Designing a minibinder against a cyanobacterial histidine kinase

The target is a histidine kinase from Cyanobacteriota.

Target sequence: MSTTVDNFTKKLHDNLEAVEDRVKSLRDSLQSVPKKTQEEIQSKLDEAKATLNSKKHEFDEYRAKLKTQFEEKESELKSDVEEWKSSRKVKKLEHRAEKAEDYATTAIALSIATIEEAEEATLTAIAARLDAETASKT

Starting binder sequence: MDEYAEEFIFYADLIEDMADDLIEIIAELRKRRKNIKGDEDIDRAIDILDELLDVLKRFKEVVDAYAEARKKADQ

Structure prediction before any mutation:
């Protein structure tokens, strides 16, 4: 139990740092757009598309799972108030902890997927505008 | 423990909402077809990314607090 929780917590923290790095990289990319070539922007877009495509099914499943888990979590909280007094309190708390960890894992995975979608959409928009600017000068 | 799950959901929803706002600004960028240098929609996208960095920092703090609470529960 403790080792499993430590692994999930470490993974959650590491994933959030990875997302933070991606967001910072995207912000820096947007700030440098006037200085970047069309080839540099296209290269970053190709990477973002590949990442997004590889996670598309995973993302869709996480969104569906998170929605279901949120509804169950809210209902479970309301129904559990009186059982903390019973001899099964420890088992109930362990079950709630396992659900909370699974919920947190799913929520963070959805957050990562959402940031990857935003990155792809941002780079797509920038590439399209650079193409349009090039076309208007021709 | 359950309050941590609720905080995780809250921050994940907030991150998703902010990413959706970013996508919406980018759709406006494509629609207007203005010169990209000095474009105010890019500046607004940068502002959203700065807010998102702050949200991610707070989310990491919640994860760290959860890890400490789990350690104490295991003792």
């Amino acid at each position: 139990m403790s080792t499993t929780v430590d692994n999930f917590t470490k993974k959650l923290h590491d994933n959030l740092e990875a997302v933070e790095d991606r967001v910072k990289s995207l912000r820096d990319s947007l700030q440098s757009v006037p200085k970047k070539t069309q080839e540099e922007i296209q290269s970053k877009l190709d990477e973002a598309k590949a990442t997004l495509n590889s996670k598309k099914h995973e993302f869709d499943e996480y969104r569906a799972k998170l929605k279901t888990q949120f509804e169950e979590k809210e209902s479970e909280l309301k129904s559990d108030v009186e059982e903390w007094k019973s001899s099964r309190k420890v088992k109930k708390l362990e079950h709630r902890a396992e659900k909370a960890e699974d919920y947190a894992t799913t929520a963070i995975a959805l957050s990562i997927a959402t940031i990857e979608e935003a990155e792809e959409a941002t780079l797509t928009a920038i590439a399209a505008r650079l193409d349009a600017e090039t076309a208007s000068k021709t | 423990m359950d309050e941590y799950a609720e905080e995780f959901i809250f921050y994940a929803d907030l991150i998703e909402d902010m990413a959706d706002d970013l996508i919406e600004i980018i759709a406006e960028l494509r629609k207007r077809r203005k010169n990209i240098k000095g474009d105010e929609d890019i500046d607004r996208a940068i502002d959203i990314l700065d807010e998102l960095l702050d949200v991610l920092k707070r989310f990491k703090e919640v994860v760290d607090a959860y890890a400490e609470a789990r350690k104490k529960a295991d003792q």

All structures and binding outcomes described here come from computation, and none has been measured.

Trial 1. Problem: How does the starting binder respond to p.Asp2Ser, p.Ala12Phe and p.Ile26Arg? Solution: The variant ranks lower, so the start remains the working design. Originally, binder Asp2 forms a salt bridge with target Arg96, Ala12 grazes target Ala107 and Ser111, and Ile26 rests against target Ala121 and Thr122. The variant cannot be placed reliably, so its contacts are unknown. Losing a charge pair or crowding these small target residues could be responsible.

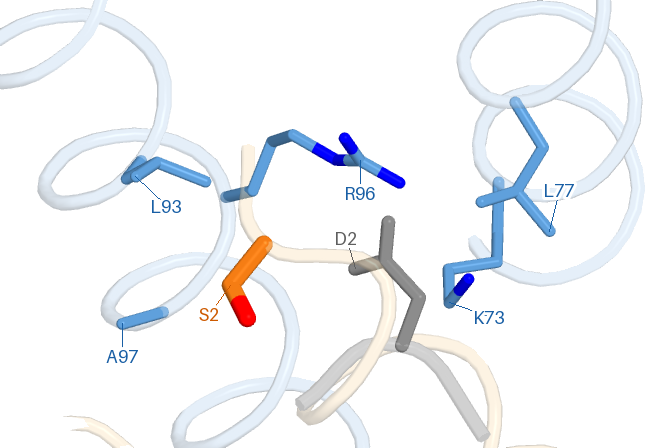
The p.Asp2Ser variant is laid onto the earlier pose near target Leu93, Arg96 and Ala97, with the old side chain gray, the new one orange and target residues blue. Dashes in these pictures mark polar contacts in a single prediction; a bond that most other predictions lack is treated as absent in the text.

Trial 2. Problem: What comes of enlarging two aromatic residues with p.Phe8Tyr and p.Phe59Trp? Solution: The pair underperforms in silico and is dropped. Binder Phe8 lies against target Ala104, and Phe59 against target Leu16 and Ile108. A bulky indole may fit poorly between those aliphatic side chains, but no dependable pose emerges to show this.

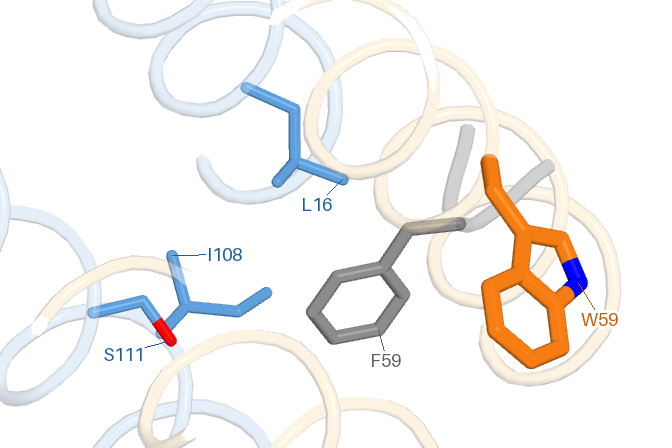
The p.Phe59Trp variant is overlaid on the earlier pose beside target Leu16, Ile108 and Ser111.

Trial 3. Problem: How do p.Asp2Glu and p.Ile9Gly fare together? Solution: They give a poorer predicted binder and are discarded. The variant's placement is uncertain. Glutamate keeps the charge that pairs with target Arg96, whereas glycine removes the side chain touching target Tyr103 and tends to destabilize helices, making it the likelier cause.

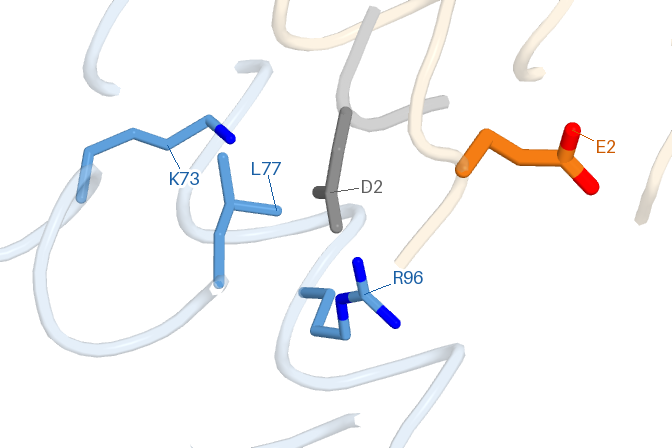
The p.Asp2Glu variant is superimposed on the earlier pose with target Lys73, Leu77 and Arg96.

Trial 4. Problem: What do p.Ala67Glu and p.Arg70Leu do near the end of the binder's second helix? Solution: The ranking hardly moves, and neither is kept. Leucine maintains arginine's contact with target Val5. Glutamate only brushes target Thr9 and His13, where alanine sat against Thr9, and binder Lys60 loses its contact with target His13. This end of the interface appears tolerant.

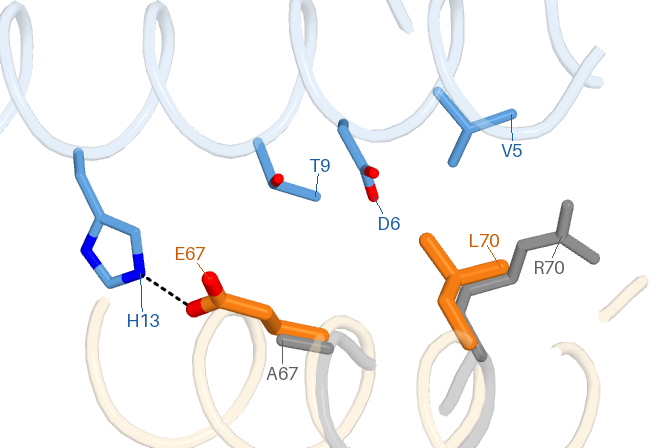
The p.Arg70Leu and p.Ala67Glu sites appear with target Val5, Asp6, Thr9 and His13, the old binder laid onto the new pose.

Trial 5. Problem: What follows from p.Ala12Thr and the charge reversal p.Lys60Asp? Solution: The variant is about level by the score, and the working design stands. Binder position 60 gives up its salt bridge to target Glu20, but hydrogen-bonds to target His13 and still touches Leu16. Binder Thr12 settles against target Ala107, while Ile26 loses target Ala121. The gains and losses may cancel.

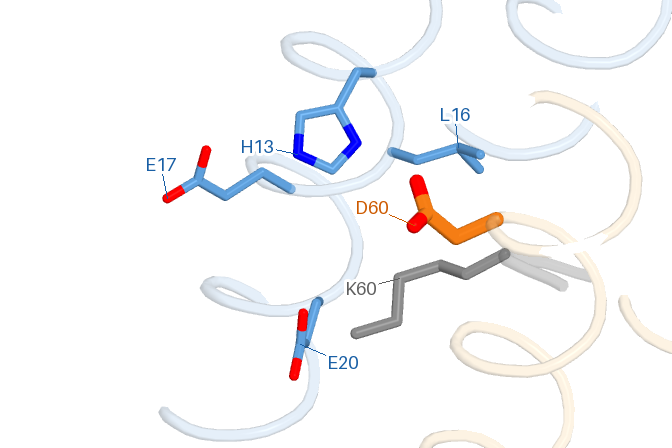
The p.Lys60Asp mutation is shown with target His13, Leu16, Glu17 and Glu20.

Trial 6. Problem: Where do p.Asp2Asn and p.Asn35Gln, both in binder loops, leave the design? Solution: It is inferior by the score, and both are set aside. Asparagine lacks the charge for a salt bridge to target Arg96, and binder Asn35 originally only skims target Arg129 and Glu133. The missing charge may matter, though the model finds no trustworthy arrangement to support that reading.

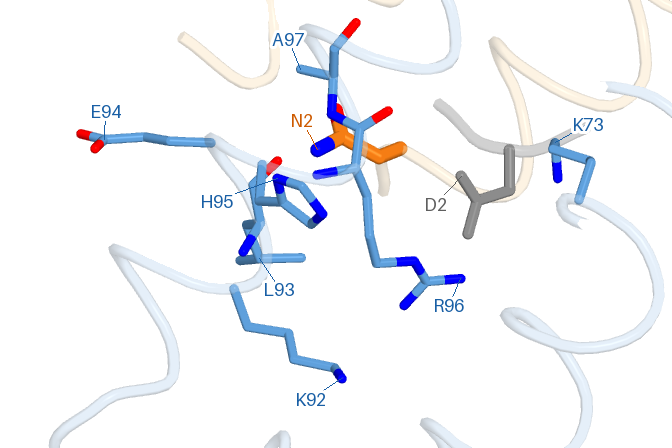
The p.Asp2Asn variant is placed on the earlier pose near target Leu93, Arg96 and Ala97.

Trial 7. Problem: What is the effect of p.Arg30Met with p.Asp74Gln? Solution: The variant outperforms the start in silico and becomes the working design. In the binder's first helix, Arg30 touched target Ala125, and Met30 covers both Ala121 and Ala125. Binder position 74 still just grazes target Ser2, and Phe8 leaves target Ala104. A flexible nonpolar chain plausibly suits the alanine patch, although neither mutation is tested alone.

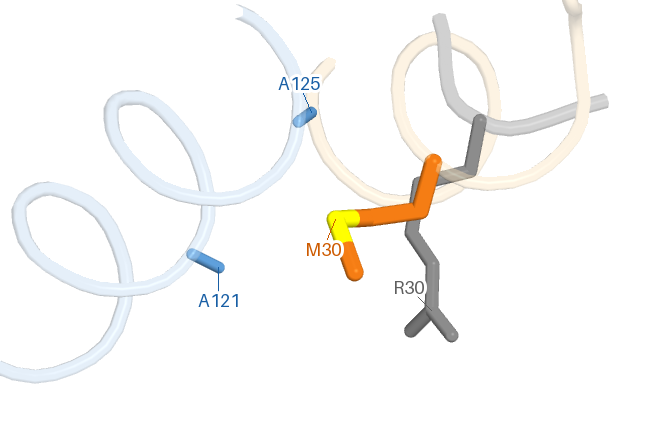
The p.Arg30Met site appears with target Ala121 and Ala125, the old binder overlaid on the new pose.

Trial 8. Problem: How does this working design take p.Asp2Ser and p.Ile42Leu? Solution: It ranks about the same, so neither is adopted. Binder Asp2, which now lies against target Trp84, gives way to a serine with no lasting contact. Leucine meets target Leu30 as isoleucine did. Elsewhere, binder Arg33 gains a backbone hydrogen bond to target Arg129, and Tyr66 loses its packing against target Glu101. The aspartate seems dispensable in this background.

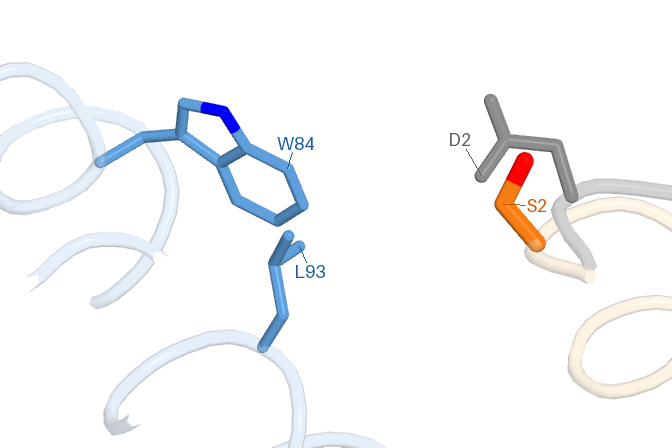
The p.Asp2Ser mutation is drawn with target Trp84 and Leu93.

Trial 9. Problem: What happens with p.Ile9Phe in the first helix and p.Ile36Met in the connecting loop? Solution: The result is a far better predicted binder, and both are carried forward. The pose shifts, with binder position 9 moving from target Ala100 to Leu93 and Glu94. Binder Met1 gains contacts with target Leu93 and Arg88, including a backbone hydrogen bond to the latter. Binder Ile36 lay against target Ile126 and Arg129, whereas Met36 only skims target Ala121, Thr122 and Ala125. Binder Phe8 loses target Phe8 and Glu101, and Asp13 loses its hydrogen bond to target Tyr103. The new ring may favor a better seating of the helix, but the two mutations' effects cannot be separated.

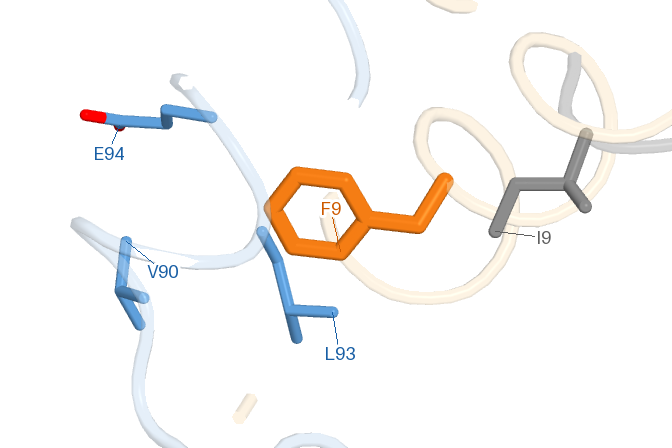
The p.Ile9Phe site appears with target Val90, Leu93 and Glu94, the old binder superimposed on the new pose.

Trial 10. Problem: How do the rings introduced by p.Ala12Phe, p.Asp13Tyr and p.Ala67His affect the design? Solution: They are computed to be unfavorable and are not kept. Binder Phe12 spreads from target Ala97 onto Leu93, Arg96 and Ala100, and His67 adds a hydrogen bond to target Thr9. However, binder position 13 trades salt bridges with target Lys85 and Arg96 for contact with Leu77 and Val81, and binder Met1 releases target Arg88. The added packing apparently fails to repay these losses.

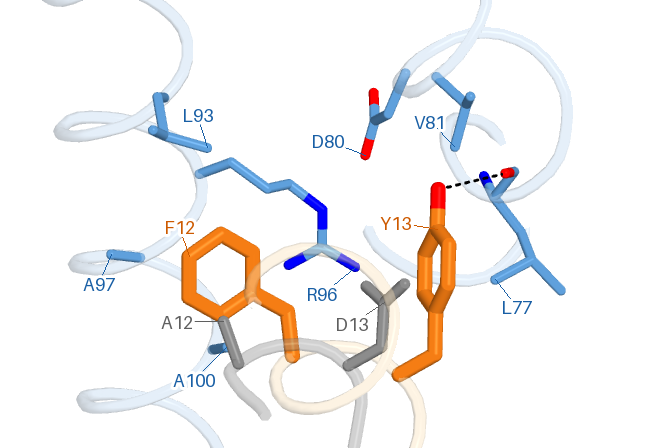
The p.Ala12Phe and p.Asp13Tyr mutations are shown among target Leu77, Val81, Leu93, Arg96, Ala97 and Ala100.

Trial 11. Problem: What results from p.Asp20Ser and p.Ala45Tyr? Solution: The variant ranks far lower and is rejected. Binder Asp20 forms a salt bridge with target Lys73 and a hydrogen bond with target Tyr103, and serine holds neither. Binder Tyr45 reaches target Leu30 and hydrogen-bonds to Thr122, where alanine scarcely met Leu30. The pose shifts, and binder Met1 loses target Arg88 and Leu93. The missing polar anchor, the added bulk or both could be to blame.

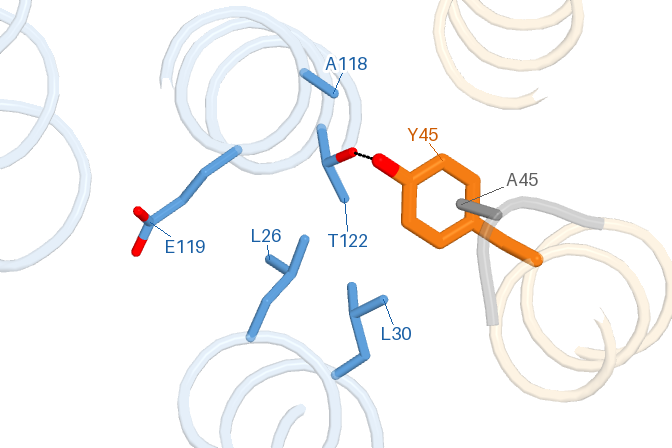
The p.Ala45Tyr mutation is drawn with target Leu26, Leu30, Ala118 and Thr122.

Trial 12. Problem: How does the combination of p.Phe8Tyr, p.Arg33Ser and p.Lys37Gly compare? Solution: It is superior by the score and becomes the working design. Binder Arg33 leaned on target Ala121, whereas Ser33 sits against target Ala118 and hydrogen-bonds to Thr122. Binder Tyr8 keeps the contact with target Ala97, and Gly37 sheds only faint contacts with target Ala125 and Arg129. Binder Met30 and Met36 gain packing against target Ala118 and Ala125, respectively. The small serine may let the helices nestle closer, though its contribution is not isolated.

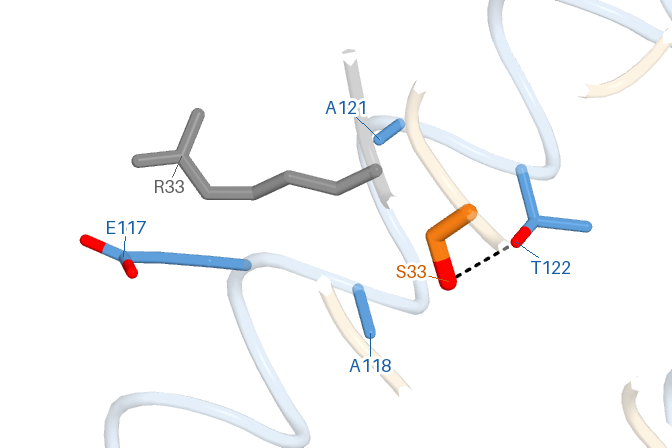
The p.Arg33Ser mutation appears beside target Glu117, Ala118, Ala121 and Thr122.

Trial 13. Problem: What do p.Ala19Lys and p.Ser33Tyr do to the first helix's fit? Solution: The variant underperforms by a wide margin in silico and is dropped. Binder position 19 moves from target Tyr103 and Ala104 to Ala107 and Ile108. Binder Tyr33 touches target Ala121 and Thr122 without serine's hydrogen bond. Farther away, binder Ala12 loses target Ala97, and Asp13 loses target Lys85. Large residues at these close approaches may displace the helix.

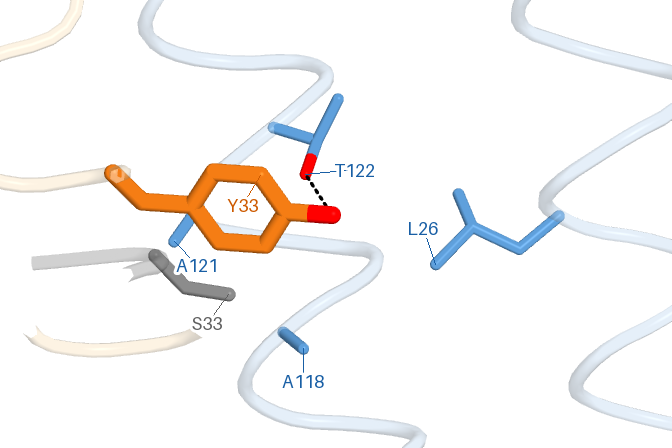
The p.Ser33Tyr mutation is shown with target Leu26, Ala118, Ala121 and Thr122.

Trial 14. Problem: What if nonpolar bulk is redistributed by p.Ala19Ile and p.Leu49Ala? Solution: This is a much poorer predicted binder, and the working design stays. Binder Ile19 adds target Ala107 and Ile108 to alanine's contacts, while Ala49 keeps target Arg27 but no longer reaches Val23 or Leu26. Binder Asp13 loses its bridge to target Lys85, and Asp20 and Leu22 lose packing against target Tyr103 and Ile108, respectively. Crowding under one helix and a cavity under the other are both plausible causes.

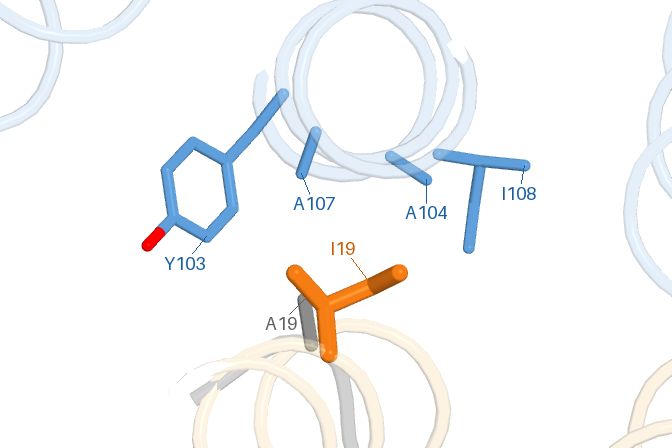
The p.Ala19Ile mutation is drawn among target Tyr103, Ala104, Ala107 and Ile108.

Trial 15. Problem: How does the design respond to p.Asp39Ser and p.Lys71Gly? Solution: The pair is computed to be roughly neutral and is not retained. Binder Asp39 only brushes target Arg129, Lys71 has no persistent partner, and neither replacement engages the target. Both positions seem peripheral.

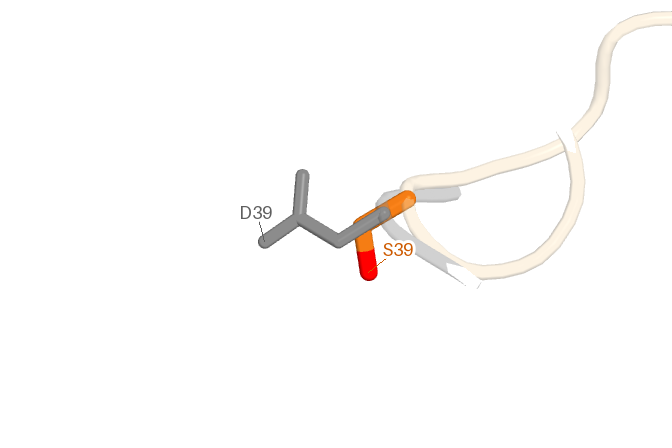
The p.Asp39Ser mutation is shown with no target residue near enough to draw.

Trial 16. Problem: What is the outcome of p.Ala19Met, p.Asp50Glu and p.Lys60Arg, which all preserve charge? Solution: They are computed to be strongly unfavorable and are discarded. Binder Glu50 and Arg60 keep the salt bridges to target Arg27 and Glu20, though Arg60 loses target Leu16 and Glu17. Binder Met19 extends onto target Ala107 and Ile108, and Asp13, Asp20 and Leu22 of the binder suffer the same losses as in trial 14. That repetition suggests that position 19 has little room, although it never changes alone.

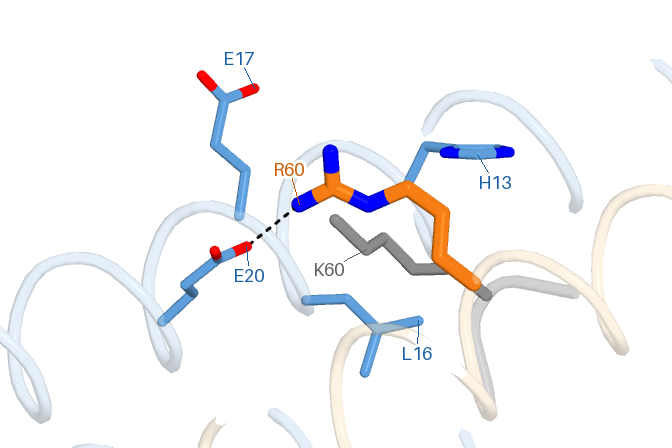
The p.Lys60Arg mutation appears with target His13, Leu16, Glu17 and Glu20.

Trial 17. Problem: Where do p.Asp13Glu and p.Ile23Val place the design? Solution: Its rank is essentially unchanged, and neither is carried forward. Binder Glu13 preserves the salt bridges to target Lys85 and Arg96. Binder Val23 keeps target Leu66 and Ala107 but loses Tyr103, while binder Ile26 picks up target Leu110. Charge at 13 and nonpolar character at 23 may matter more than exact length.

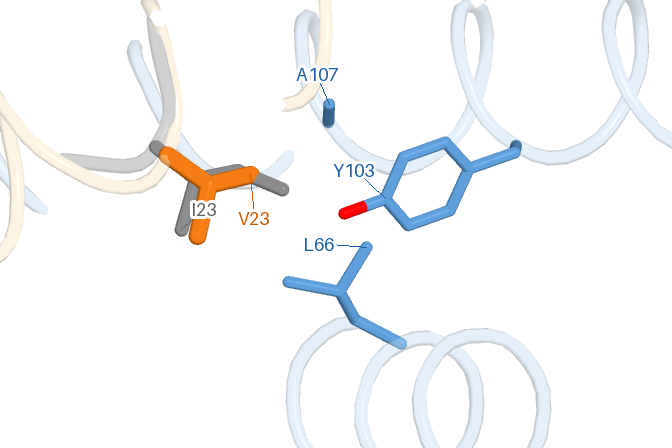
The p.Ile23Val mutation is shown beside target Leu66, Tyr103 and Ala107.

Trial 18. Problem: What comes of p.Tyr8Leu, p.Ile46Leu and p.Leu56Phe? Solution: The variant ranks lower and is set aside. Binder position 8 moves from target Ala97 to Leu93, while position 46 keeps target Arg27, Leu30 and Gln31. Binder Phe56 touches target Leu16 and Val23 as well as Val19 and Glu20. Yet the salt bridges from binder Asp13 to target Lys85 and from binder Glu16 to target Lys73 disappear, suggesting that altered packing disturbs the first helix.

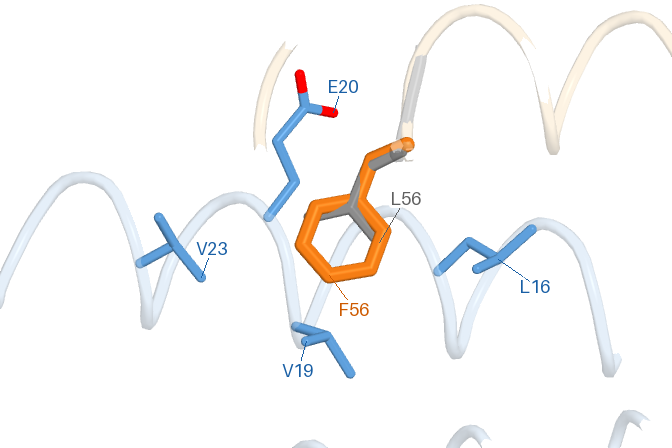
The p.Leu56Phe mutation is drawn with target Leu16, Val19, Glu20 and Val23.

Trial 19. Problem: How do p.Lys60Glu, p.Tyr66Leu and p.Ala67Arg fare in the second helix? Solution: They are inferior by the score and are not adopted. Binder Glu60 puts a negative charge near target Glu20, replacing a salt bridge. Binder Leu66 touches target Glu101 but cannot supply tyrosine's hydrogen bond, and Arg67 stays on target Thr9. Binder Ile42 and Val63 lose target Ile126 and Thr9, respectively. Repulsion may contribute, but the shorter aspartate is tolerated at position 60 in trial 5, so losing that bridge is unlikely to be the whole explanation.

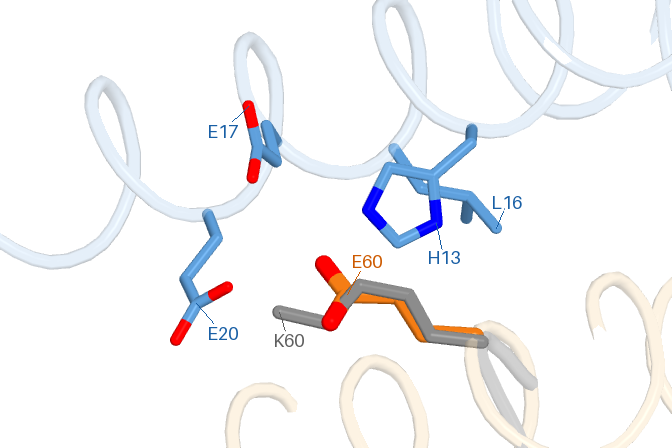
The p.Lys60Glu mutation appears beside target His13, Leu16, Glu17 and Glu20.

The best design overall is the working design from trial 12, a far better predicted binder than the start, with a confidently modelled interface. It carries p.Phe8Tyr, p.Ile9Phe, p.Arg30Met, p.Arg33Ser, p.Ile36Met, p.Lys37Gly and p.Asp74Gln.

Final binder sequence: MDEYAEEYFFYADLIEDMADDLIEIIAELMKRSKNMGGDEDIDRAIDILDELLDVLKRFKEVVDAYAEARKKAQQ

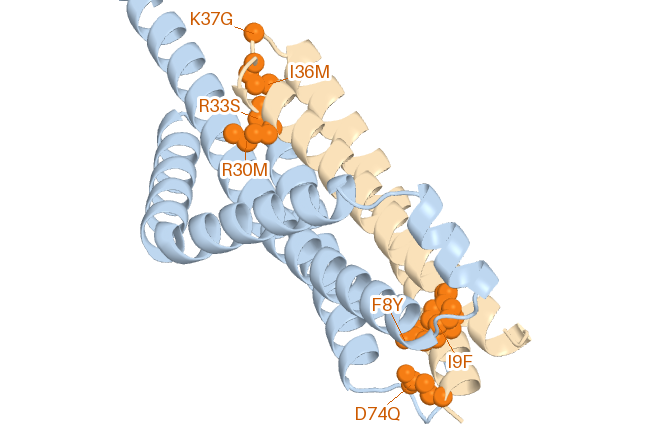
The whole final complex shows the target in pale blue and the binder in pale orange, with side chains that differ from the start as orange spheres.

Along the binder's first helix, the predictions favor aromatic residues at 8 and 9 against target Ala97 and Leu93, and acidic residues at 13, 16 and 20 facing target Lys85, Arg96 and Lys73. They also favor alanine at 19 against target Tyr103 and Ala104, nonpolar chains at 22, 23, 26 and 30 along target Ala107 to Ala118, and a small hydrogen-bonding residue at 33 beside target Thr122.

On the second helix, the favored design keeps aliphatic residues at 46, 49, 53 and 56 along target Val19 to Gln31, and phenylalanine at 59 against target Leu16 and Ile108. Binder Asp50, Lys60 and Tyr66 supply polar partners for target Arg27, Glu20 and Glu101, respectively. Because the mutations come in groups, individual preferences remain inferences. With that caution, the predictions argue against enlarging binder positions 19, 33 or 45, shrinking 49, removing the acids at 13 or 20, or adding packing at the expense of the first helix's salt bridges.